# Antibody substitutions at a surface of 6-carboxy-5,6,7,8-tetrahydropterin synthase

Target, the *Novosphingobium* synthase or possibly one domain of it: MTKALTGASAILQVAHTGPDGRLHGHTYEVTGWWEGEPCAVEMQARLQSWLEKFDHQSLPPRMSRAEDIGRQCMMALGCTAVDVNRPLERLYARIEP

Starting antibody Fv, heavy and light variable domains: VH: EVQLQQSGAEIVRSGASVKLSCAASGFTFNNYDIHWVKQRPEQGLEWIGWIFDAADFDAYAPKFQGKATMTADTSSNTAYLQLSRLTSEDTAVYFCNGADILSVSYDRGYWGQGTTLTVSS VL: DVLMTQTPLSLPVSLGDQASISCRSSQSLLNSFGKNRLEWYLQKPGQSPKLLIYKASNRASGVPDRFSGSGSGTDFTLKISRVEAEDLGVYYCFQNLFDNQTFGGGTKLEIK

The predicted pose of the binder on its target:
Amino acid sequence: MTKALTGASAILQVAHTGPDGRLHGHTYEVTGWWEGEPCAVEMQARLQSWLEKFDHQSLPPRMSRAEDIGRQCMMALGCTAVDVNRPLERLYARIEP
Amino acid sequence: EVQLQQSGAEIVRSGASVKLSCAASGFTFNNYDIHWVKQRPEQGLEWIGWIFDAADFDAYAPKFQGKATMTADTSSNTAYLQLSRLTSEDTAVYFCNGADILSVSYDRGYWGQGTTLTVSS
Amino acid sequence: DVLMTQTPLSLPVSLGDQASISCRSSQSLLNSFGKNRLEWYLQKPGQSPKLLIYKASNRASGVPDRFSGSGSGTDFTLKISRVEAEDLGVYYCFQNLFDNQTFGGGTKLEIK
């Protein structure tokens, strides 16, 4: 019996803009995975809408970890699993139930 | 139907504290943020801050750091704004505003009716 | 902090006129997804603000199509194609891109 997961990804830029207007921060690739074969385009739109809340924001220290971002994403979007990755730095976090 | 019901008008002495409430019905706070907005008599709107309690995440305008404290209670679906060391400058109407950040349309039209706070000497 | 400058401060109109209100921000309001984090609100006397436009150009639910928003980056415009009596009040632009979110100073739309 084959189980299918639908995946959607979006970029999260967590930035601190200094007085000179320069961006300082991290870029994450956030991927949500869902059971039940929902529409991937719709799930991507929801993921982007959620991530916009944090775009350009200074996150509190207790939410700055990739695992915490992933936990919040899973709770908000009902994902079966979430990947929160910094692939250029080869750093990966995966959140599962 | 989504509604935000704010607590009733308050008259409070200078130097005291007050805690205003904003109770939600028709949605839960899981995927909503709550903003607080101040409006002095015959003045414009001032953003106080916002809270997204599911993420334990908040932000305050610099003017209100140390003056205002926002909290939320997900079990009662109610957000709170506490104002401390009240002065006449705190006399205003205070609004709460909620937004569903998961909607693709991003509809942000939910406002409480406002709470009038009067600070007496 | 992002300064939001609205013009004009007062806009007298006759019913049926077209109205145009400008909002300029001191910094770009484009986010990483190409969306302008700019909103327009109307506040009538004694009432709560009402959202008209979000992300610069999208009408909120229940807002008549005579309202339209345009602009990008730092310059934004709200237009009302035919002003009705229910449109009178004070209009505010609002940015929610940065940590400290800020309102414009308001534009009062009133009868000549």

The site combines a helical face from Ala45 to Phe54, loop residues from Asp55 to Met63, a strand around Ile11, and helical residues Gln72, Ala76 and Leu77. Antibody residues are marked heavy or light and numbered sequentially along each chain; unmarked residues belong to the target.

All structures and binding outcomes here are computed, and none is measured. Each mutant is made from and compared with the incumbent, the best design so far.

## The helix carrying Trp50 and Glu52

With the starting design as the baseline, tyrosine in place of light Arg37 lowers predicted affinity. The arginine forms a salt bridge with Glu52, which neutral tyrosine cannot reproduce. That loss is a plausible cause, although the mutant has no reliable pose to inspect.

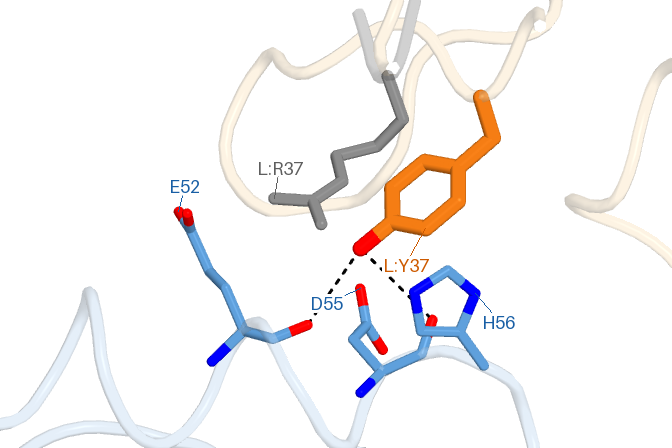
Tyrosine in place of light Arg37 near Glu52, Asp55 and His56, with the old side chain gray, the new one orange and target residues blue. Only one of the repeated predictions is pictured each time, with dashes for its possible hydrogen bonds; the text follows the consensus of the predictions, so the two can differ.

With tyrosine in place of heavy Leu102 and histidine in place of light Asn31, predicted engagement wanes. The leucine rests against Trp50 and Leu77, while the asparagine only grazes Glu52, Asp55 and His56. Tyrosine may fit the leucine's hydrophobic site poorly, but the pose is again uncertain and the substitutions cannot be separated.

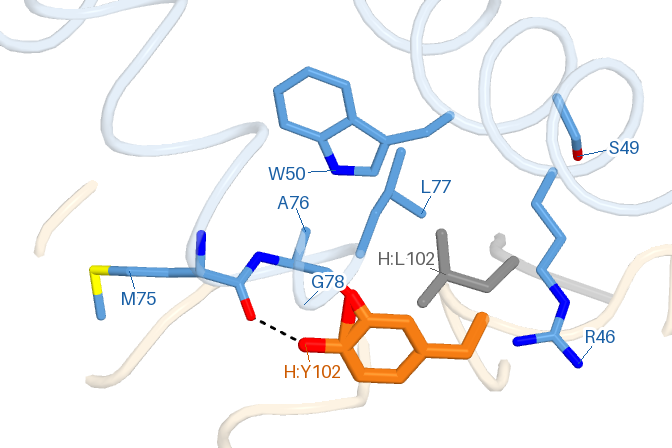
Tyrosine in place of heavy Leu102, with Arg46, Trp50, Ala76 and Leu77.

## The target loop and the start of the helix

Valine in place of heavy Ala55, together with serine in place of light Asp99, renders the binder much stickier in the model. Valine keeps alanine's contacts with Met63 and Gln72 and also reaches Phe54 and Pro60, plausibly filling a largely nonpolar recess. Serine trades the aspartate's hydrogen bonds with Ser58 for one with Gln57. Either substitution could drive the gain, and both enter the incumbent.

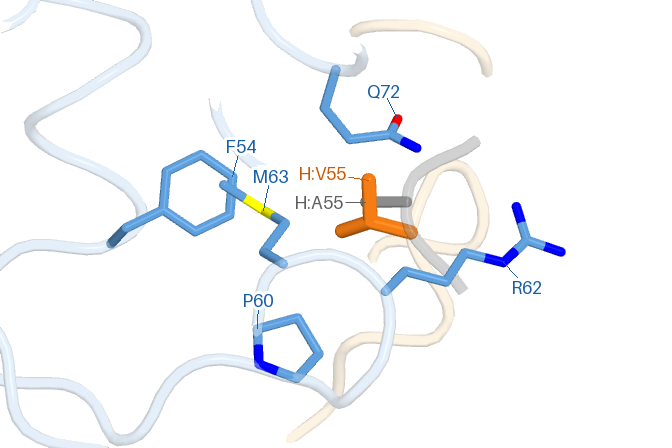
Valine in place of heavy Ala55, with Phe54, Pro60, Met63 and Gln72.

Proline in place of heavy Val104 and glycine in place of light Phe98 give a better predicted binder. Proline touches Ala45 as valine does, light position 98 remains marginal to the interface, and heavy Ser103 loses a backbone hydrogen bond to Ser49. The contacts do not explain the gain, though both substitutions could alter loop shape. Both are carried forward.

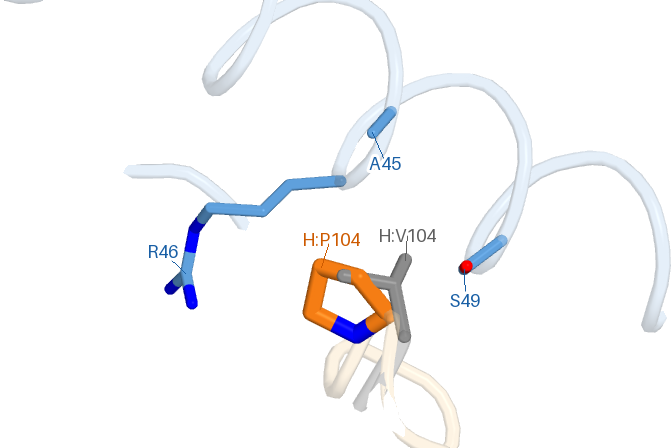
Proline in place of heavy Val104, with Ala45, Arg46 and Ser49.

Relative to the incumbent, lysine in place of heavy Phe57 lowers predicted affinity. The ring lies against Lys53, Phe54, Gln57 and Pro60, whereas lysine retains only Pro60 and adds a hydrogen bond to the Ser58 backbone. In this background, the new bond apparently fails to repay the lost packing.

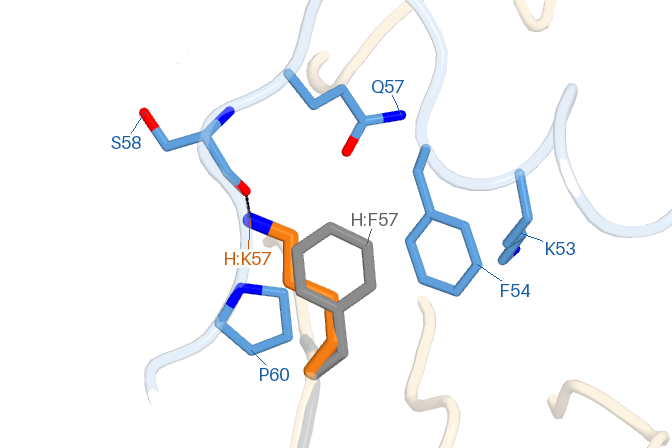
Lysine in place of heavy Phe57, with Lys53, Phe54, Gln57, Ser58 and Pro60.

## The Trp50 patch and the light-chain flank

For the mutant with glutamate in place of heavy Leu102 and asparagine in place of heavy Ser103, modelled engagement wanes sharply. Leucine's packing with Arg46, Trp50 and Leu77 gives way to glancing contacts, and heavy Pro104 leaves Ala45. Position 103 only brushes Ser49 in either form. A carboxylate probably suits this hydrophobic patch poorly, even with Arg46 nearby.

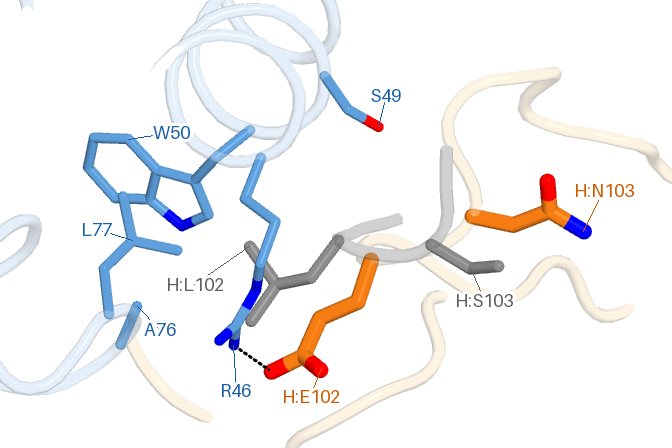
Glutamate and asparagine in place of heavy Leu102 and Ser103, with Arg46, Ser49, Trp50 and Leu77.

Tyrosine in place of heavy Phe52, lysine in place of heavy Phe57, valine in place of heavy Ile101 and asparagine in place of light Phe33 together make the binder stickier in the prediction. Tyrosine keeps the ring contact with Phe54 and adds packing and a hydrogen bond with Trp50. The smaller valine gains main-chain hydrogen bonds with Ser49 and Trp50. Asparagine gives up contacts with Leu51, Glu52 and Asp55 but bonds to the Ile11 backbone.

The lysine now touches Phe54 as well as Pro60, and bonds to both Gln57 and the Ser58 backbone. Since it is unfavorable alone, it either benefits from its new neighbors or is outweighed by their gains. All four substitutions join the incumbent.

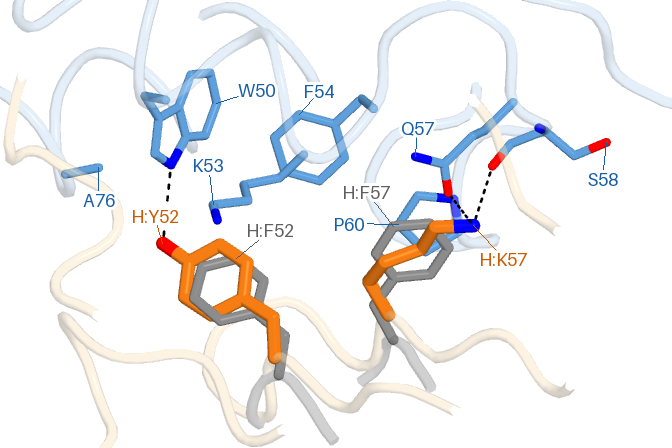
Lysine and tyrosine in place of heavy Phe57 and Phe52, with Trp50, Phe54, Gln57, Ser58 and Pro60.

Arginines in place of heavy Lys57 and Pro104, asparagine in place of light Ser32 and tryptophan in place of light Leu97 yield a far worse predicted binder. Heavy Arg57 keeps the hydrogen bonds but loses Phe54, while heavy Arg104 adds contact with Glu42. Light Asn32 still bonds to Asp55 and gains His56, but releases Ile11 and Gln13, and light Asn33 also leaves Ile11. The tryptophan lacks leucine's packing with His56. Detachment from the strand may contribute, but no single substitution can be blamed.

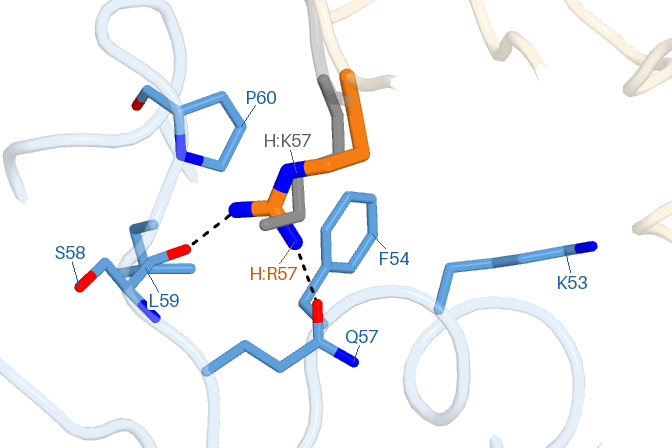
Arginine in place of heavy Lys57, with Phe54, Gln57, Ser58 and Pro60.

Against the same incumbent, serine in place of heavy Leu102 and glutamate in place of light Arg37 lower computed affinity. Serine loses Trp50 and merely skims Arg46 and Leu77. Glutamate replaces the Glu52 salt bridge with a close pair of negative charges. Both changes are plausible liabilities, and new hydrogen bonds from light Asn31 and Asn33 to Glu52 evidently do not compensate.

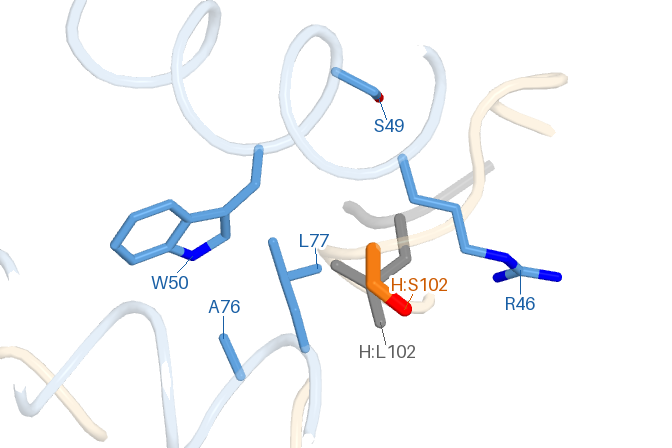
Serine in place of heavy Leu102, with Arg46, Trp50, Ala76 and Leu77.

## Heavy CDR-H2 and the charged contacts

With serine in place of heavy Asp33, proline in place of heavy Ala54, glycine in place of heavy Asp56 and methionine in place of light Arg37, predicted engagement falls steeply. The mutant removes the charges that pair with Lys53, Arg62 and Glu52, and proline may disturb the backbone hydrogen bond from heavy position 54 to Arg62. No dependable pose emerges, so these explanations rest on the incumbent's contacts.

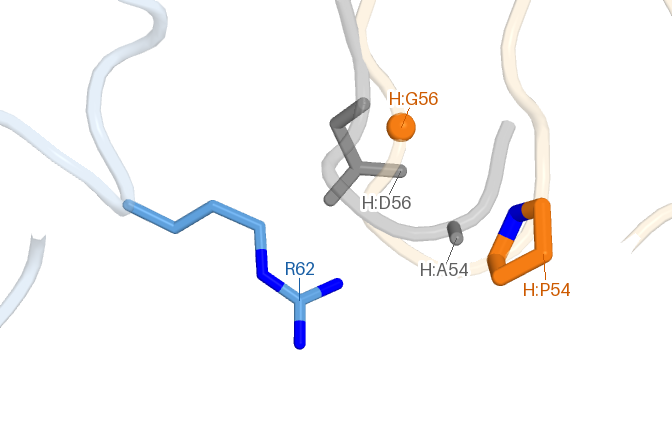
Glycine and proline in place of heavy Asp56 and Ala54 beside Arg62, with the mutant laid onto the incumbent's pose.

Tryptophan in place of heavy Val55, combined with asparagine in place of heavy Ser103, renders the modelled binder much less sticky. Tryptophan keeps Phe54 and Gln72 but exchanges Met63 for Ala76, suggesting that it is too large to sit where valine does. The asparagine loses serine's backbone hydrogen bond to Ser49 and may share responsibility.

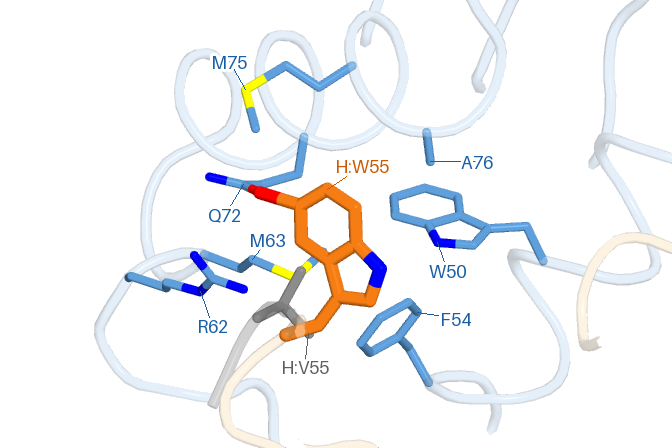
Tryptophan in place of heavy Val55, with Phe54, Met63, Gln72 and Ala76.

Valine in place of heavy Tyr52 produces a far worse predicted binder. Tyrosine bonds to Trp50 and lies against both Trp50 and Phe54, whereas valine makes no stable target contact. Heavy Val101 also loses its main-chain bonds to Ser49 and Trp50. This isolated substitution suggests that the aromatic side chain both supplies contacts and helps seat the neighboring loop.

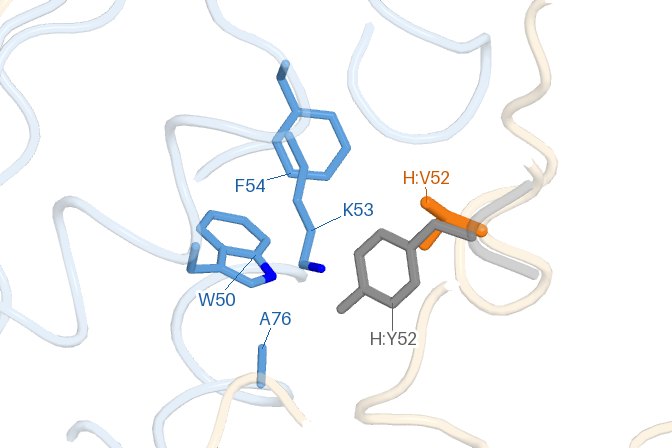
Valine in place of heavy Tyr52, with Trp50, Lys53, Phe54 and Ala76.

## Heavy CDR-H3 and its surroundings

With the incumbent as the baseline, tryptophan in place of heavy Asp56 and isoleucine in place of heavy Val101 lower predicted affinity. Tryptophan still touches Arg62 but cannot form the salt bridge. Isoleucine contacts Trp50 and Lys53 without valine's main-chain hydrogen bonds. Both positions thus keep packing while losing polar interactions, and either loss could matter.

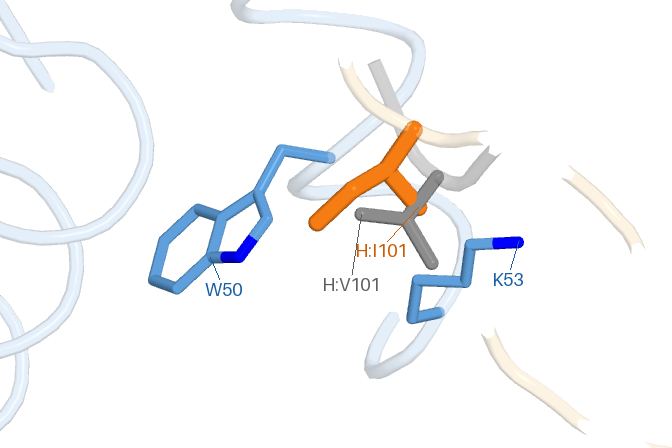
Isoleucine in place of heavy Val101, with Trp50 and Lys53.

When glutamines stand in place of heavy Ala54 and Val101, computed engagement wanes. Position 54 retains its backbone hydrogen bond to Arg62. Heavy Gln101 keeps Lys53 but loses the bonds to Ser49 and Trp50, and heavy positions 102 to 104 also shed contacts. The longer side chain may unsettle the loop, although its effect is not isolated.

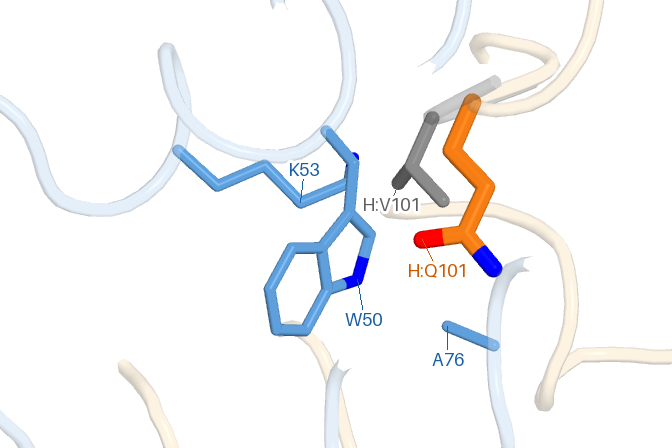
Glutamine in place of heavy Val101, with Trp50, Lys53 and Ala76.

Phenylalanine in place of heavy Gly109 renders the binder stickier in the model. Neither residue makes lasting contact with the target. Heavy Pro104 gains Ser49, while heavy Leu102 loses Arg46 and heavy Ser103 loses its bond to Ser49. These shifts do not explain the gain, which may reflect an indirect effect on loop conformation. The substitution is retained.

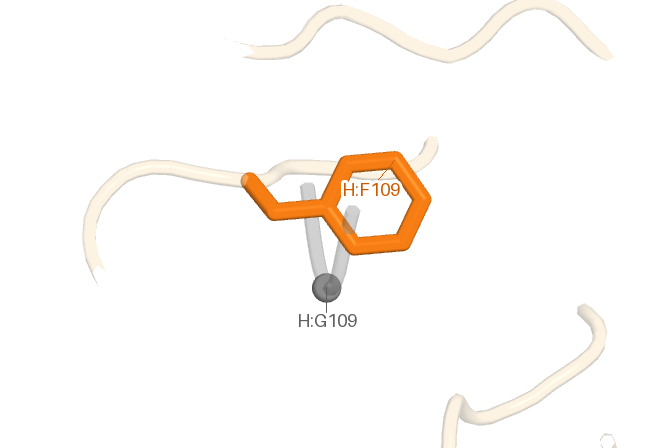
Phenylalanine in place of heavy Gly109, with the previous binder laid onto the new pose and no target residue close enough to draw.

## The assembled interface

This last mutant is the best design overall, with a confidently modelled interface and far better predicted binding than the start. Its substitutions are heavy Tyr52, Val55, Lys57, Val101, Pro104 and Phe109, and light Asn33, Gly98 and Ser99.

Final sequence: VH: EVQLQQSGAEIVRSGASVKLSCAASGFTFNNYDIHWVKQRPEQGLEWIGWIYDAVDKDAYAPKFQGKATMTADTSSNTAYLQLSRLTSEDTAVYFCNGADVLSPSYDRFYWGQGTTLTVSS VL: DVLMTQTPLSLPVSLGDQASISCRSSQSLLNSNGKNRLEWYLQKPGQSPKLLIYKASNRASGVPDRFSGSGSGTDFTLKISRVEAEDLGVYYCFQNLGSNQTFGGGTKLEIK

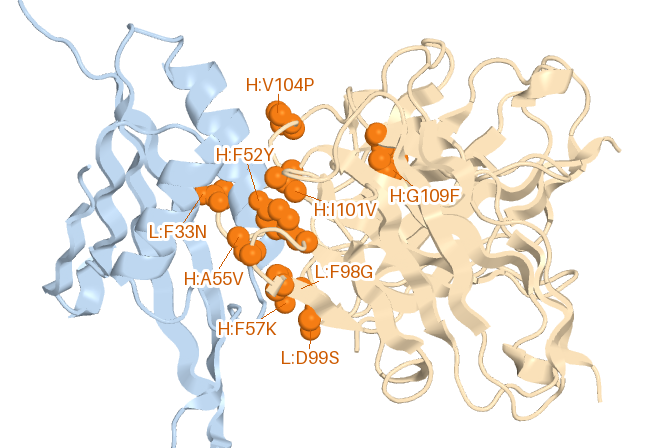
The final complex, with the target pale blue, the binder pale orange and side chains that differ from the start as orange spheres.

The predictions favor a fitted hydrophobic center: tyrosine at heavy 52 against Trp50 and Phe54, leucine at heavy 102 against Trp50 and Leu77, and compact valines at heavy 55 and 101, the latter with its backbone bonded to the helix. Around this center they favor complementary charges, with heavy Asp33 facing Lys53, heavy Asp56 facing Arg62, and light Arg37 and the untested light Lys55 facing Glu52. Small polar residues at light 32 and 33 hold the strand near Ile11, while lysine at heavy 57 is supported only alongside its accompanying substitutions.

The clearest things to avoid, by these predictions, are losing the ring at heavy 52 or the positive charge at light 37. Evidence from combined substitutions also argues against polar residues at heavy 102, extra bulk at heavy 55 or 101, and removal of the aspartates that pair with Lys53 and Arg62.